# Designing an antibody Fv against signal peptidase I

The target was signal peptidase I from Actinomycetota: MLPLRRFVVDEDSMVPALHAGDRLIGLRMRTPRRGAIVCFPHPNRDDFWLVKRIMATPGDDVEIRNGDLSVNGRPSRDLKEDLRPLEPDGRWEVGSGEMFVLSDAHHSTRADSRKYGPVPIRGSYRVIGRTG

The starting Fv, numbered sequentially along each chain, was: VH: EVQLQESGPSLVKPSQTLSLTCSVTGDSVTNDVWSWIRKFPGNKLEYMGYILLSGSTYYHPSLKSRISITRDTSKNQYYLQLNSVTTEDTATYYCARTDDDYWGQGTSVTVSS VL: DIVLTQSPATLSVTPGDSVSLSCRASQSVDKELHWYQQKSHESPRLLIKYADELESGIPSRFSGSGSGTDFTLSINSVETEDFGMYFCQQSISNPVTFGGGTKLEIK

Predicted structure:
């Protein structure tokens, strides 16, 4: 066994990058990188996984204000284009062992760090490709 | 069904390069992660390294200076190259996709003068 | 590197006995601990993944338990086909490592 895990996408929070039915391989992640797609355990549901994009890493300061995302006072380069403003406003500090994640389709769902805050890196997998 | 088969020399002289081929059927070598594992005399197993979907590789730190894992998409094969071998490299070598429990039969390699 | 220490090194039993094989990790591997069987002249075969998940096609007499640093593979009523080598393997961090193995042999 390698530190790998396979996933099947069953929703559209990451369109157009990922679609329902996509088969993914994830590599166990120790060091998060901004812009990477990550699979991680749902904070409140056993045996349930989420797939999101990493917007910020440990030590970062994240702000949503007036529809825009900034990281350390600078506009995020990893936010995917959407015609609708990013909501709600908020500010978060990313602690040791945590990462801040958003859906690419951020208007269609808020089941990401806007709801849960920064999420644990432990037990997460970076998507390294699709297998079919 | 995915099948893997190792091929290469059974005898290599010290200081030479060991070159092994894994032939894959049932899936593309670009669609998954593919590994090399070896078993030493005395039943010790070592995970030597693997090649990712992107072609990027991971190597065991003790081998990093002398190992190379590559692939050929047109032949649907991936390769092990181990430089500057010694008698300590005598082992059975396996190609594998371990997370799905797909293994080759293994090939015995002796390093001897 | 994470060191996995298996004990005993050899276990001699009569078919029908129930046995437990131990694996200890030098640091926590959470549940990222897997068990392989290898018989003479065969490739390794995955038995248990993630400490306690029985692999498809493996007989239910095999089971695994543990988390963190201490893990056990159990065989309830050993059969003659079960004799061979057993290895634990961690996948929490690279390099992924194997234990030294336990040989299960007929008494």
């Amino acid at each position: 066994m390698l530190p790998l895990r396979r996933f099947v996408v069953d929703e559209d929070s990451m369109v157009p990058a990922l679609h329902a039915g996509d088969r993914l391989i994830g590599l166990r992640m120790r060091t998060p990188r901004r812009g990477a797609i990550v699979c991680f355990p749902h904070p409140n549901r056993d045996d349930f996984w989420l797939v999101k994009r990493i917007m910020a890493t440990p030590g970062d300061d994240v702000e949503i204000r007036n529809g825009d995302l900034s990281v350390n006072g600078r506009p995020s380069r990893d936010l995917k284009e959407d015609l609708r403003p990013l909501e709600p406003d908020g500010r978060w500090e990313v602690g040791s062992g945590e990462m801040f994640v958003l859906s690419d389709a951020h208007h269609s769902t808020r089941a990401d760090s806007r709801k849960y805050g920064p999420v644990p890196i432990r037990g997460s997998y970076r998507v390294i490709g699709r297998t079919g | 069904e995915v099948q893997l088969q190792e091929s290469g020399p059974s005898l290599v002289k010290p200081s030479q390069t060991l070159s092994l081929t894994c032939s894959v059927t049932g899936d593309s070598v670009t669609n998954d992660v593919w590994s090399w594992i070896r078993k030493f005399p005395g039943n010790k197993l070592e995970y030597m390294g693997y090649i990712l979907l992107s072609g990027s590789t991971y190597y065991h730190p003790s081998l990093k200076s002398r190992i190379s894992i590559t692939r050929d998409t047109s032949k649907n094969q991936y390769y092990l190259q181990l430089n500057s071998v010694t008698t300590e490299d005598t082992a059975t070598y396996y190609c594998a996709r371990t997370d799905d429990d797909y293994w080759g039969q293994g090939t015995s390699v002796t390093v001897s003068s | 590197d994470i060191v996995l220490t298996q004990s005993p090194a050899t276990l001699s039993v009569t078919p029908g006995d129930s046995v437990s094989l131990s694996c200890r990790a030098s640091q926590s591997v959470d549940k990222e601990l897997h068990w392989y069987q290898q018989k003479s002249h065969e490739s390794p075969r995955l038995l248990i993944k993630y400490a306690d998940e029985l692999e498809s096609g493996i007989p239910s007499r095999f089971s695994g338990s543990g988390s963190g640093t201490d893990f056990t593979l159990s065989i309830n009523s050993v059969e003659t086909e079960d004799f061979g080598m057993y290895f634990c393997q961690q996948s929490i961090s690279n390099p992924v490592t194997f234990g030294g193995g336990t040989k299960l042999e007929i008494k």

All structures and binding effects here are model predictions, and experiments might show something different.

## Around target Arg6 and Arg30

The first mutant combined heavy-chain Asp32Tyr with light-chain Ser93Gln, and the modelled interface improved. In CDR-H1, Asp32 gave up a salt bridge to target Arg6 for a ring lying against Arg6 and Ile25. In CDR-L3, Ser93 had only grazed target Arg30, whereas the longer glutamine packed against it and formed a hydrogen bond. Either change could have supplied the gain, and both entered the incumbent, the best design so far.

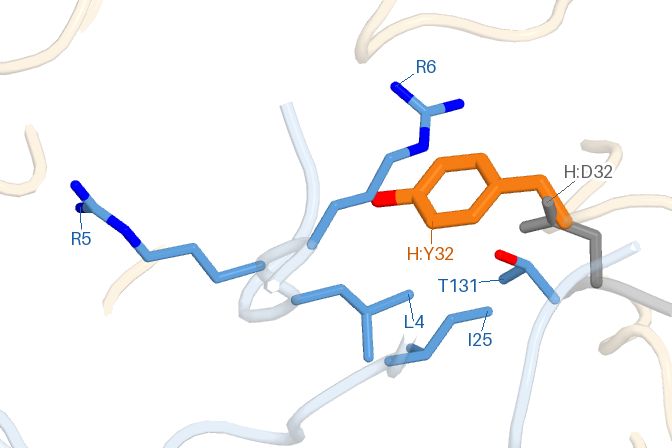
Heavy-chain Asp32Tyr near target Arg6 and Ile25, with the old side chain gray, the new one orange and target residues blue. Only one of the repeated predictions is pictured each time, with dashes for its possible hydrogen bonds; the text follows the consensus of the predictions, so the two can differ.

Heavy-chain Tyr32Asn with light-chain Asp30Asn and Ser91Ala was predicted to be deleterious. Asn32 hydrogen-bonded to target Arg6 but lacked the ring's packing. Neutral Asn30, in CDR-L1, lost the salt bridges to target Arg28 and Arg122, while Ala91 still touched target Met1 and Leu2. Lost packing and lost charge pairing were both plausible costs.

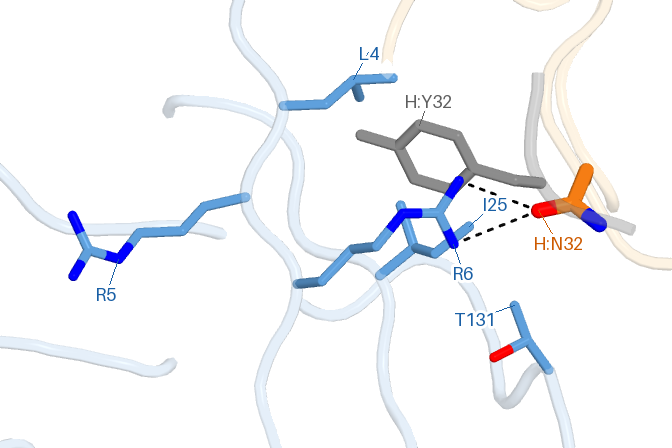
Heavy-chain Tyr32Asn near target Arg6 and Ile25.

## Target Met1, Leu2 and the surrounding loops

With heavy-chain Tyr50Phe and light-chain Ser28Thr and Ser91Lys, the modelled interface deteriorated sharply. No reliable binding geometry emerged, so only the old contacts offered clues. Tyr50, in CDR-H2, had rested on target Leu2, and Ser28 had made no stable contact. Ser91 had lain against target Met1 and Leu2, where a long, charged lysine might have been hard to accommodate.

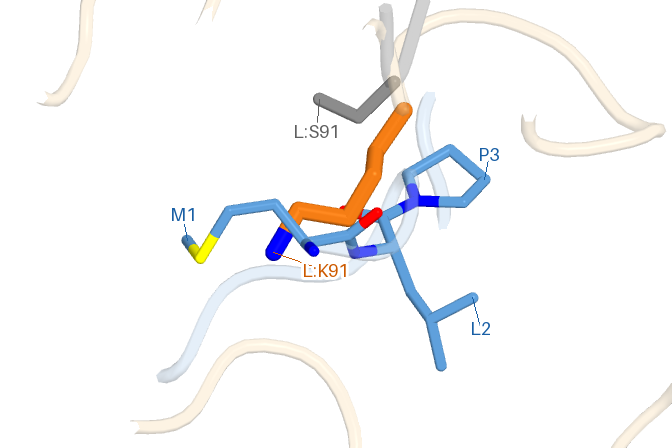
Light-chain Ser91Lys overlaid on the earlier pose, beside target Met1, Leu2 and Pro3.

Heavy-chain Thr98Lys with light-chain Tyr50Glu and Gln89Val was predicted to be strongly deleterious, and the Fv could not be placed with confidence. All three original residues had held target Met1: Thr98 and Gln89 hydrogen-bonded to its backbone, and Tyr50 and Gln89 packed against it. Introducing two charges and removing a polar partner probably disrupted this pocket.

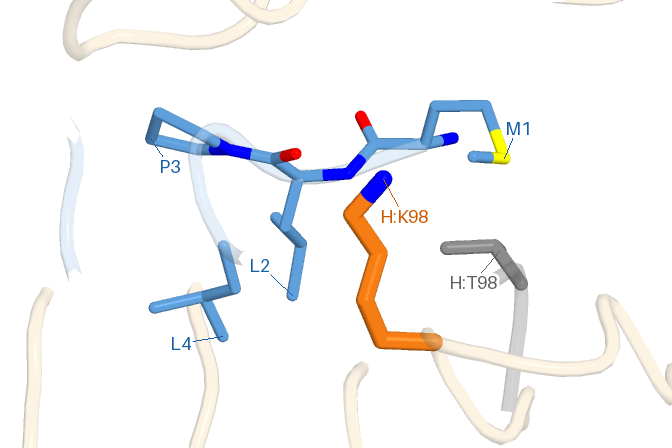
Heavy-chain Thr98Lys overlaid on the earlier pose, beside target Met1 to Leu4.

The modelled interface deteriorated when the heavy-chain reversion Tyr32Asp accompanied light-chain Glu32Tyr and Gln93Gly. Asp32 recovered its salt bridge to target Arg6. However, the new light-chain tyrosine merely packed against target Arg28, replacing a salt bridge there and a hydrogen bond to target Tyr125, and Gly93 lost the hold on target Arg30. These losses may have outweighed the restored charge pair.

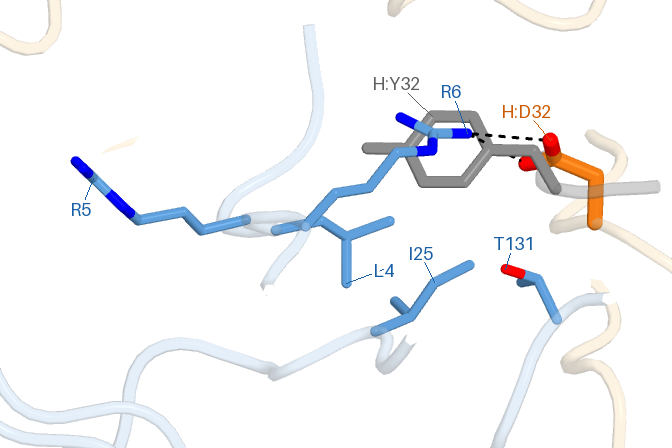
Heavy-chain Tyr32Asp near target Arg6 and Ile25.

A mutant carrying heavy-chain Leu53Ser and Thr98Glu with light-chain Ser91Asn was predicted to be highly deleterious. Leu53 had covered target Ile25, while Thr98 and Ser91 had bordered target Met1. Larger polar groups may have crowded that methionine, but without a trustworthy pose the cause remained open.

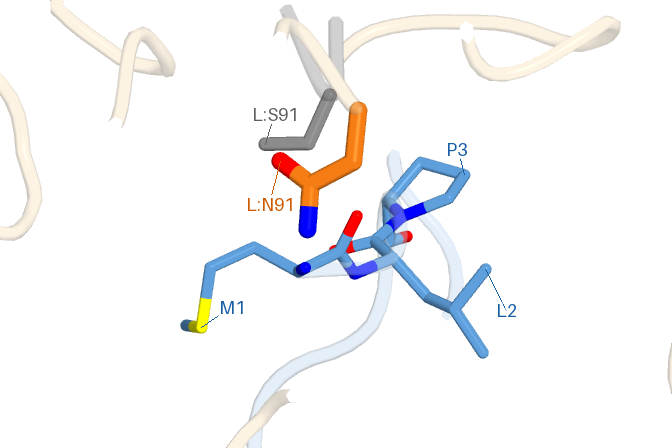
Light-chain Ser91Asn overlaid on the earlier pose, beside target Met1, Leu2 and Pro3.

## CDR-H2 and target Ile25

The single change heavy-chain Leu53Glu was predicted to be beneficial. Where leucine had packed against target Ile25, glutamate formed a salt bridge with target Arg6 and leaned on Thr131, suggesting that an acid suited this position. The rest of the interface shifted too. Heavy-chain Tyr32 lost its packing, heavy-chain Tyr50 reached target Leu4, and light-chain Gln27 and Ser28 gained hydrogen bonds to target Arg30. This mutant became the incumbent.

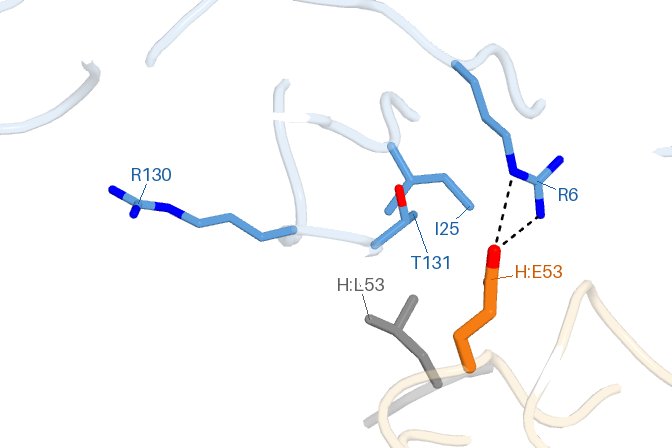
Heavy-chain Leu53Glu among target Arg6, Ile25, Arg130 and Thr131.

Pairing heavy-chain Tyr32Asp with Glu53Phe made the modelled interface deteriorate. Asp32 took over the salt bridge to target Arg6, which Tyr32 had by then only brushed, and Phe53 spread across target Ile25 and Gly129 to Thr131. Yet the newly gained contacts with target Leu4 and Arg30 disappeared. Extra local packing apparently did not compensate for a poorer fit elsewhere.

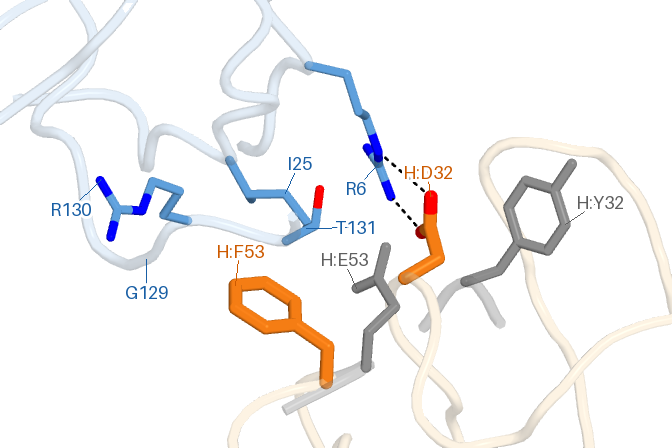
Heavy-chain Glu53Phe and Tyr32Asp near target Arg6, Ile25 and Gly129 to Thr131.

Heavy-chain Leu52Lys with light-chain Ser28Tyr and Ser91Arg was predicted to be severely deleterious, yielding no dependable complex. Leu52 had sat at the edge of target Leu4, Ile25 and Ile128, Ser28 had used its backbone to bond to target Arg30, and Ser91 had adjoined target Met1 and Leu2. Two positive charges beside nonpolar groups, on an arginine-rich target, were a likely mismatch.

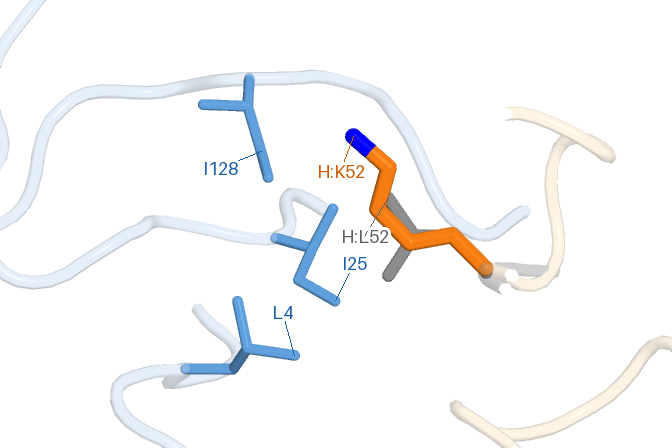
Heavy-chain Leu52Lys overlaid on the earlier pose, beside target Leu4, Ile25 and Ile128.

## CDR-L1 and its neighbour CDR-L3

After light-chain Asp30Glu and Ser91Ile, the modelled interface deteriorated. Glu30 preserved the salt bridges to target Arg28 and Arg122. Ile91 added target Pro3 to its contacts with Met1 and Leu2, but light-chain Tyr50 and Gln89 stopped packing against Met1. The branched side chain may have nudged the methionine out of place.

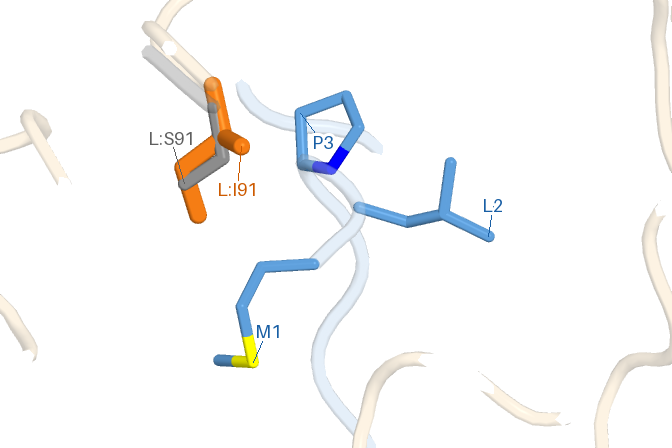
Light-chain Ser91Ile beside target Met1, Leu2 and Pro3.

Light-chain Ser28Thr with Asp30Asn was predicted to be deleterious. Thr28 retained the backbone hydrogen bond to target Arg30. Asn30 still packed against target Arg122, but a hydrogen bond to that residue replaced the salt bridges to it and Arg28. Because asparagine is close to aspartate in size, the missing charge was the likelier cause.

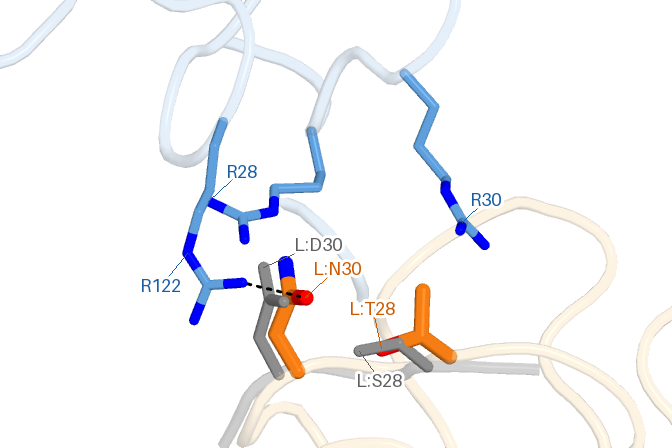
Light-chain Asp30Asn and Ser28Thr near target Arg28, Arg30 and Arg122.

## Both flanks of the interface

The modelled interface deteriorated greatly with heavy-chain Tyr50His and Thr98Ser. The smaller, more polar histidine ring kept tyrosine's contact with target Leu2 but lost Leu4. Ser98, like Thr98 in this incumbent, only skimmed target Met1 and Leu2. Light-chain Gln27 and Ser28 also lost their bonds to target Arg30, suggesting that the disturbance spread across the site.

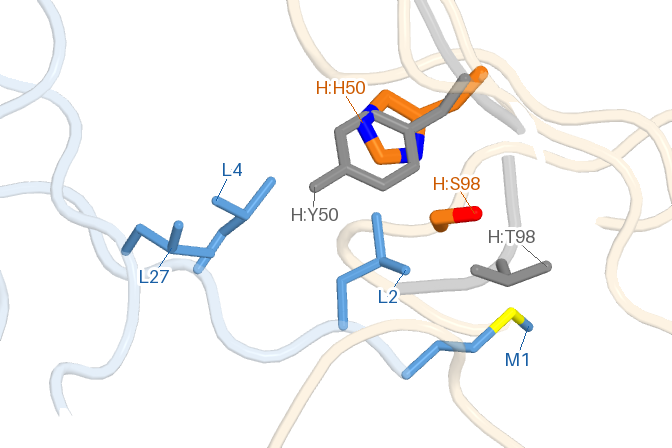
Heavy-chain Tyr50His and Thr98Ser near target Met1, Leu2, Leu4 and Leu27.

Heavy-chain Tyr32Leu with light-chain Gln93Pro was predicted to be strongly deleterious, and no credible pose was found. Tyr32 had made little contact with target Arg6, whereas Gln93 had both packed against and hydrogen-bonded to target Arg30. Proline could not supply that side-chain bond and might also have distorted CDR-L3.

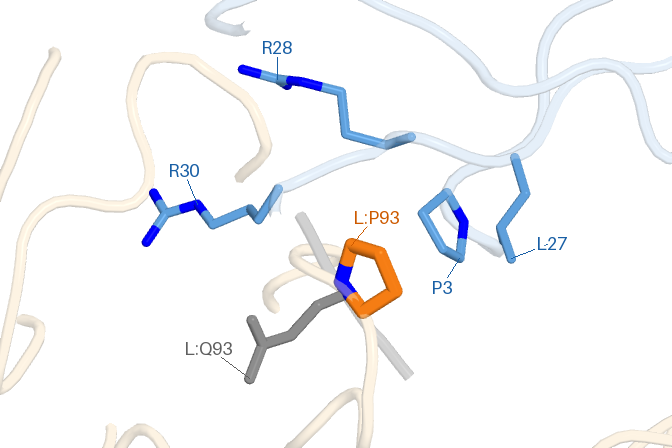
Light-chain Gln93Pro near target Pro3, Leu27, Arg28 and Arg30.

With heavy-chain Ser54Asn and light-chain Ser28Asp and Asp30Glu, the modelled interface improved. Ser54 had lacked a stable partner, but Asn54 hydrogen-bonded to the backbone of target Arg130. Asp28 kept the backbone bond to target Arg30 and added a salt bridge to Arg122, while Glu30 maintained those to Arg28 and Arg122. The new polar contacts probably outweighed losses at light-chain Gln27 and Glu32, although no change was tested alone. All three were carried forward.

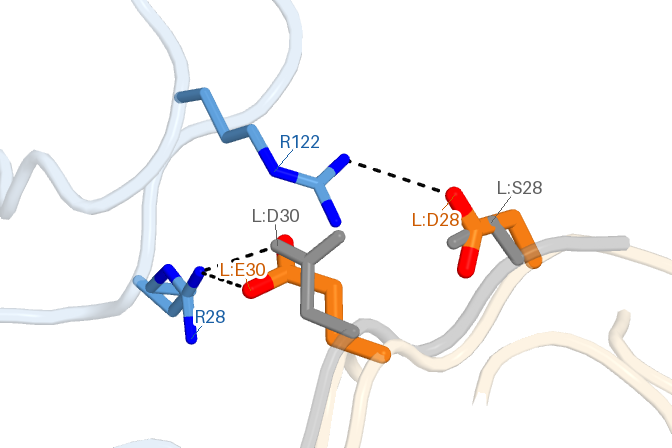
Light-chain Asp30Glu and Ser28Asp beside target Arg28 and Arg122.

## CDR-L3 and CDR-H2 around target Leu2

Light-chain Gln93Asp with Val96Phe was predicted to be highly deleterious, leaving the binding mode unresolved. Gln93 had hydrogen-bonded to target Arg30, and Val96 had fitted against target Leu2 and Pro3. Aspartate complements arginine in charge but may have been too short, while phenylalanine may have overfilled the space beside Leu2.

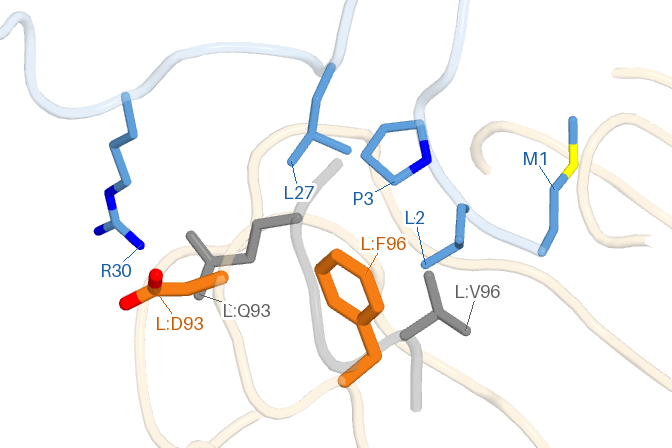
Light-chain Val96Phe and Gln93Asp near target Leu2, Pro3 and Arg30.

Combining heavy-chain Asn54Val with light-chain His34Met and Ile92Trp made the modelled interface deteriorate markedly. Val54 lost the bond to the backbone of target Arg130, while Met34, like histidine, packed against target Met1. Trp92 exchanged packing on target Arg30 for Arg122 and gained a backbone hydrogen bond to Arg28. Contacts with target Leu4 and Ile25 and the light-chain Asp28 bond to Arg30 were lost, perhaps because the bulky indole shifted the pose.

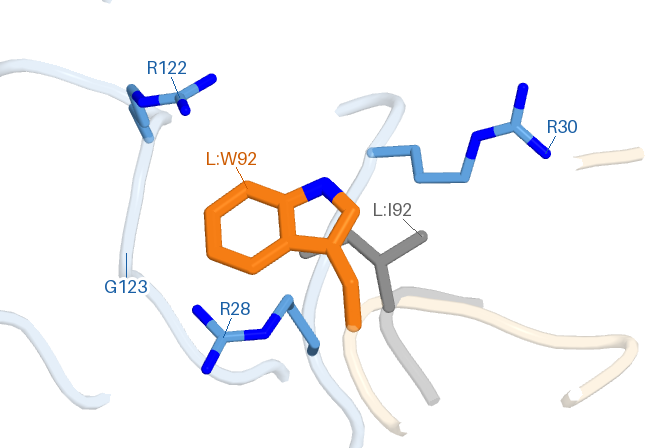
Light-chain Ile92Trp among target Arg28, Arg30 and Arg122.

On its own, heavy-chain Tyr50Leu was predicted to be strongly deleterious. Leucine still touched target Leu2 but no longer Leu4, and heavy-chain Thr98 lost its bond to the backbone of target Met1. A new contact between heavy-chain Tyr58 and target Ile128 did not compensate. Hydrophobicity alone therefore seemed insufficient. Since the phenylalanine and histidine mutants also fared badly, albeit with other changes, tyrosine's full size and hydroxyl may both have mattered.

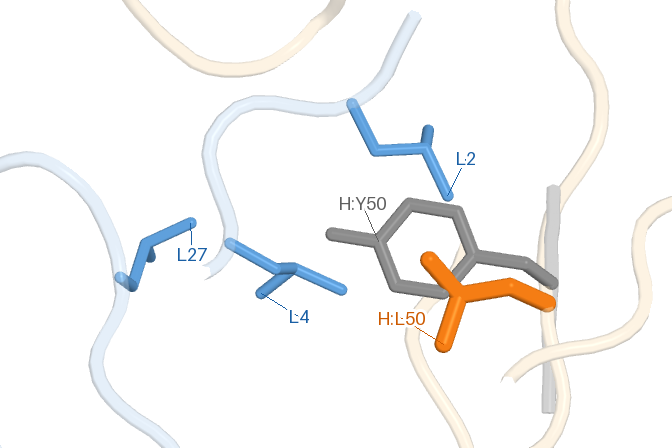
Heavy-chain Tyr50Leu beside target Leu2, Leu4 and Leu27.

## What the target wants from a binder

The best design carried heavy-chain Asp32Tyr, Leu53Glu and Ser54Asn with light-chain Ser28Asp, Asp30Glu and Ser93Gln. Its interface was confidently modelled and greatly improved over the start.

Its sequence was: VH: EVQLQESGPSLVKPSQTLSLTCSVTGDSVTNYVWSWIRKFPGNKLEYMGYILENGSTYYHPSLKSRISITRDTSKNQYYLQLNSVTTEDTATYYCARTDDDYWGQGTSVTVSS VL: DIVLTQSPATLSVTPGDSVSLSCRASQDVEKELHWYQQKSHESPRLLIKYADELESGIPSRFSGSGSGTDFTLSINSVETEDFGMYFCQQSIQNPVTFGGGTKLEIK

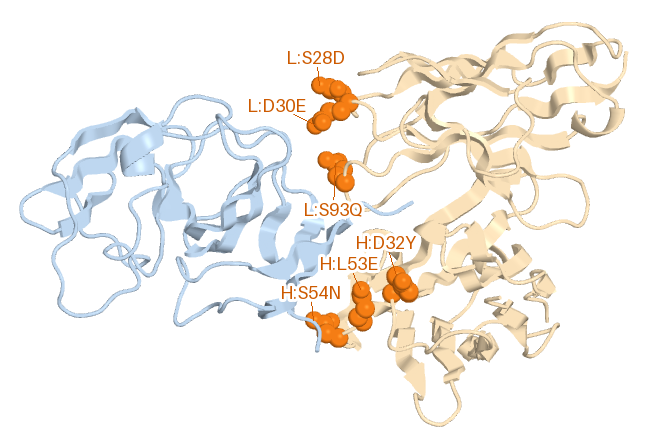
The final complex, with the target pale blue, the binder pale orange and side chains that differ from the start as orange spheres.

The predictions favored a close-fitting pocket for target Met1 to Leu4. Heavy-chain Tyr50 spanned Leu2 and Leu4, and compact light-chain Ser91 and Val96 lined the pocket. Heavy-chain Thr98 and Asp99 and light-chain Tyr36 and Gln89 hydrogen-bonded to the target backbone there.

Around this core, the predictions favored acids facing arginines: heavy-chain Glu53 for target Arg6, and light-chain Asp28, Glu30 and Glu32 for target Arg28 and Arg122. Neutral amides suited two further sites, with light-chain Gln93 bonding to target Arg30 and heavy-chain Asn54 to the backbone of target Arg130.

The models argued against replacing heavy-chain Tyr50, adding bulk or charge beside target Met1 and Leu2, and neutralizing the CDR-L1 acids. Only the benefit of heavy-chain Leu53Glu and the cost of heavy-chain Tyr50Leu were isolated by single changes, so the other preferences remained inferences from combined mutants.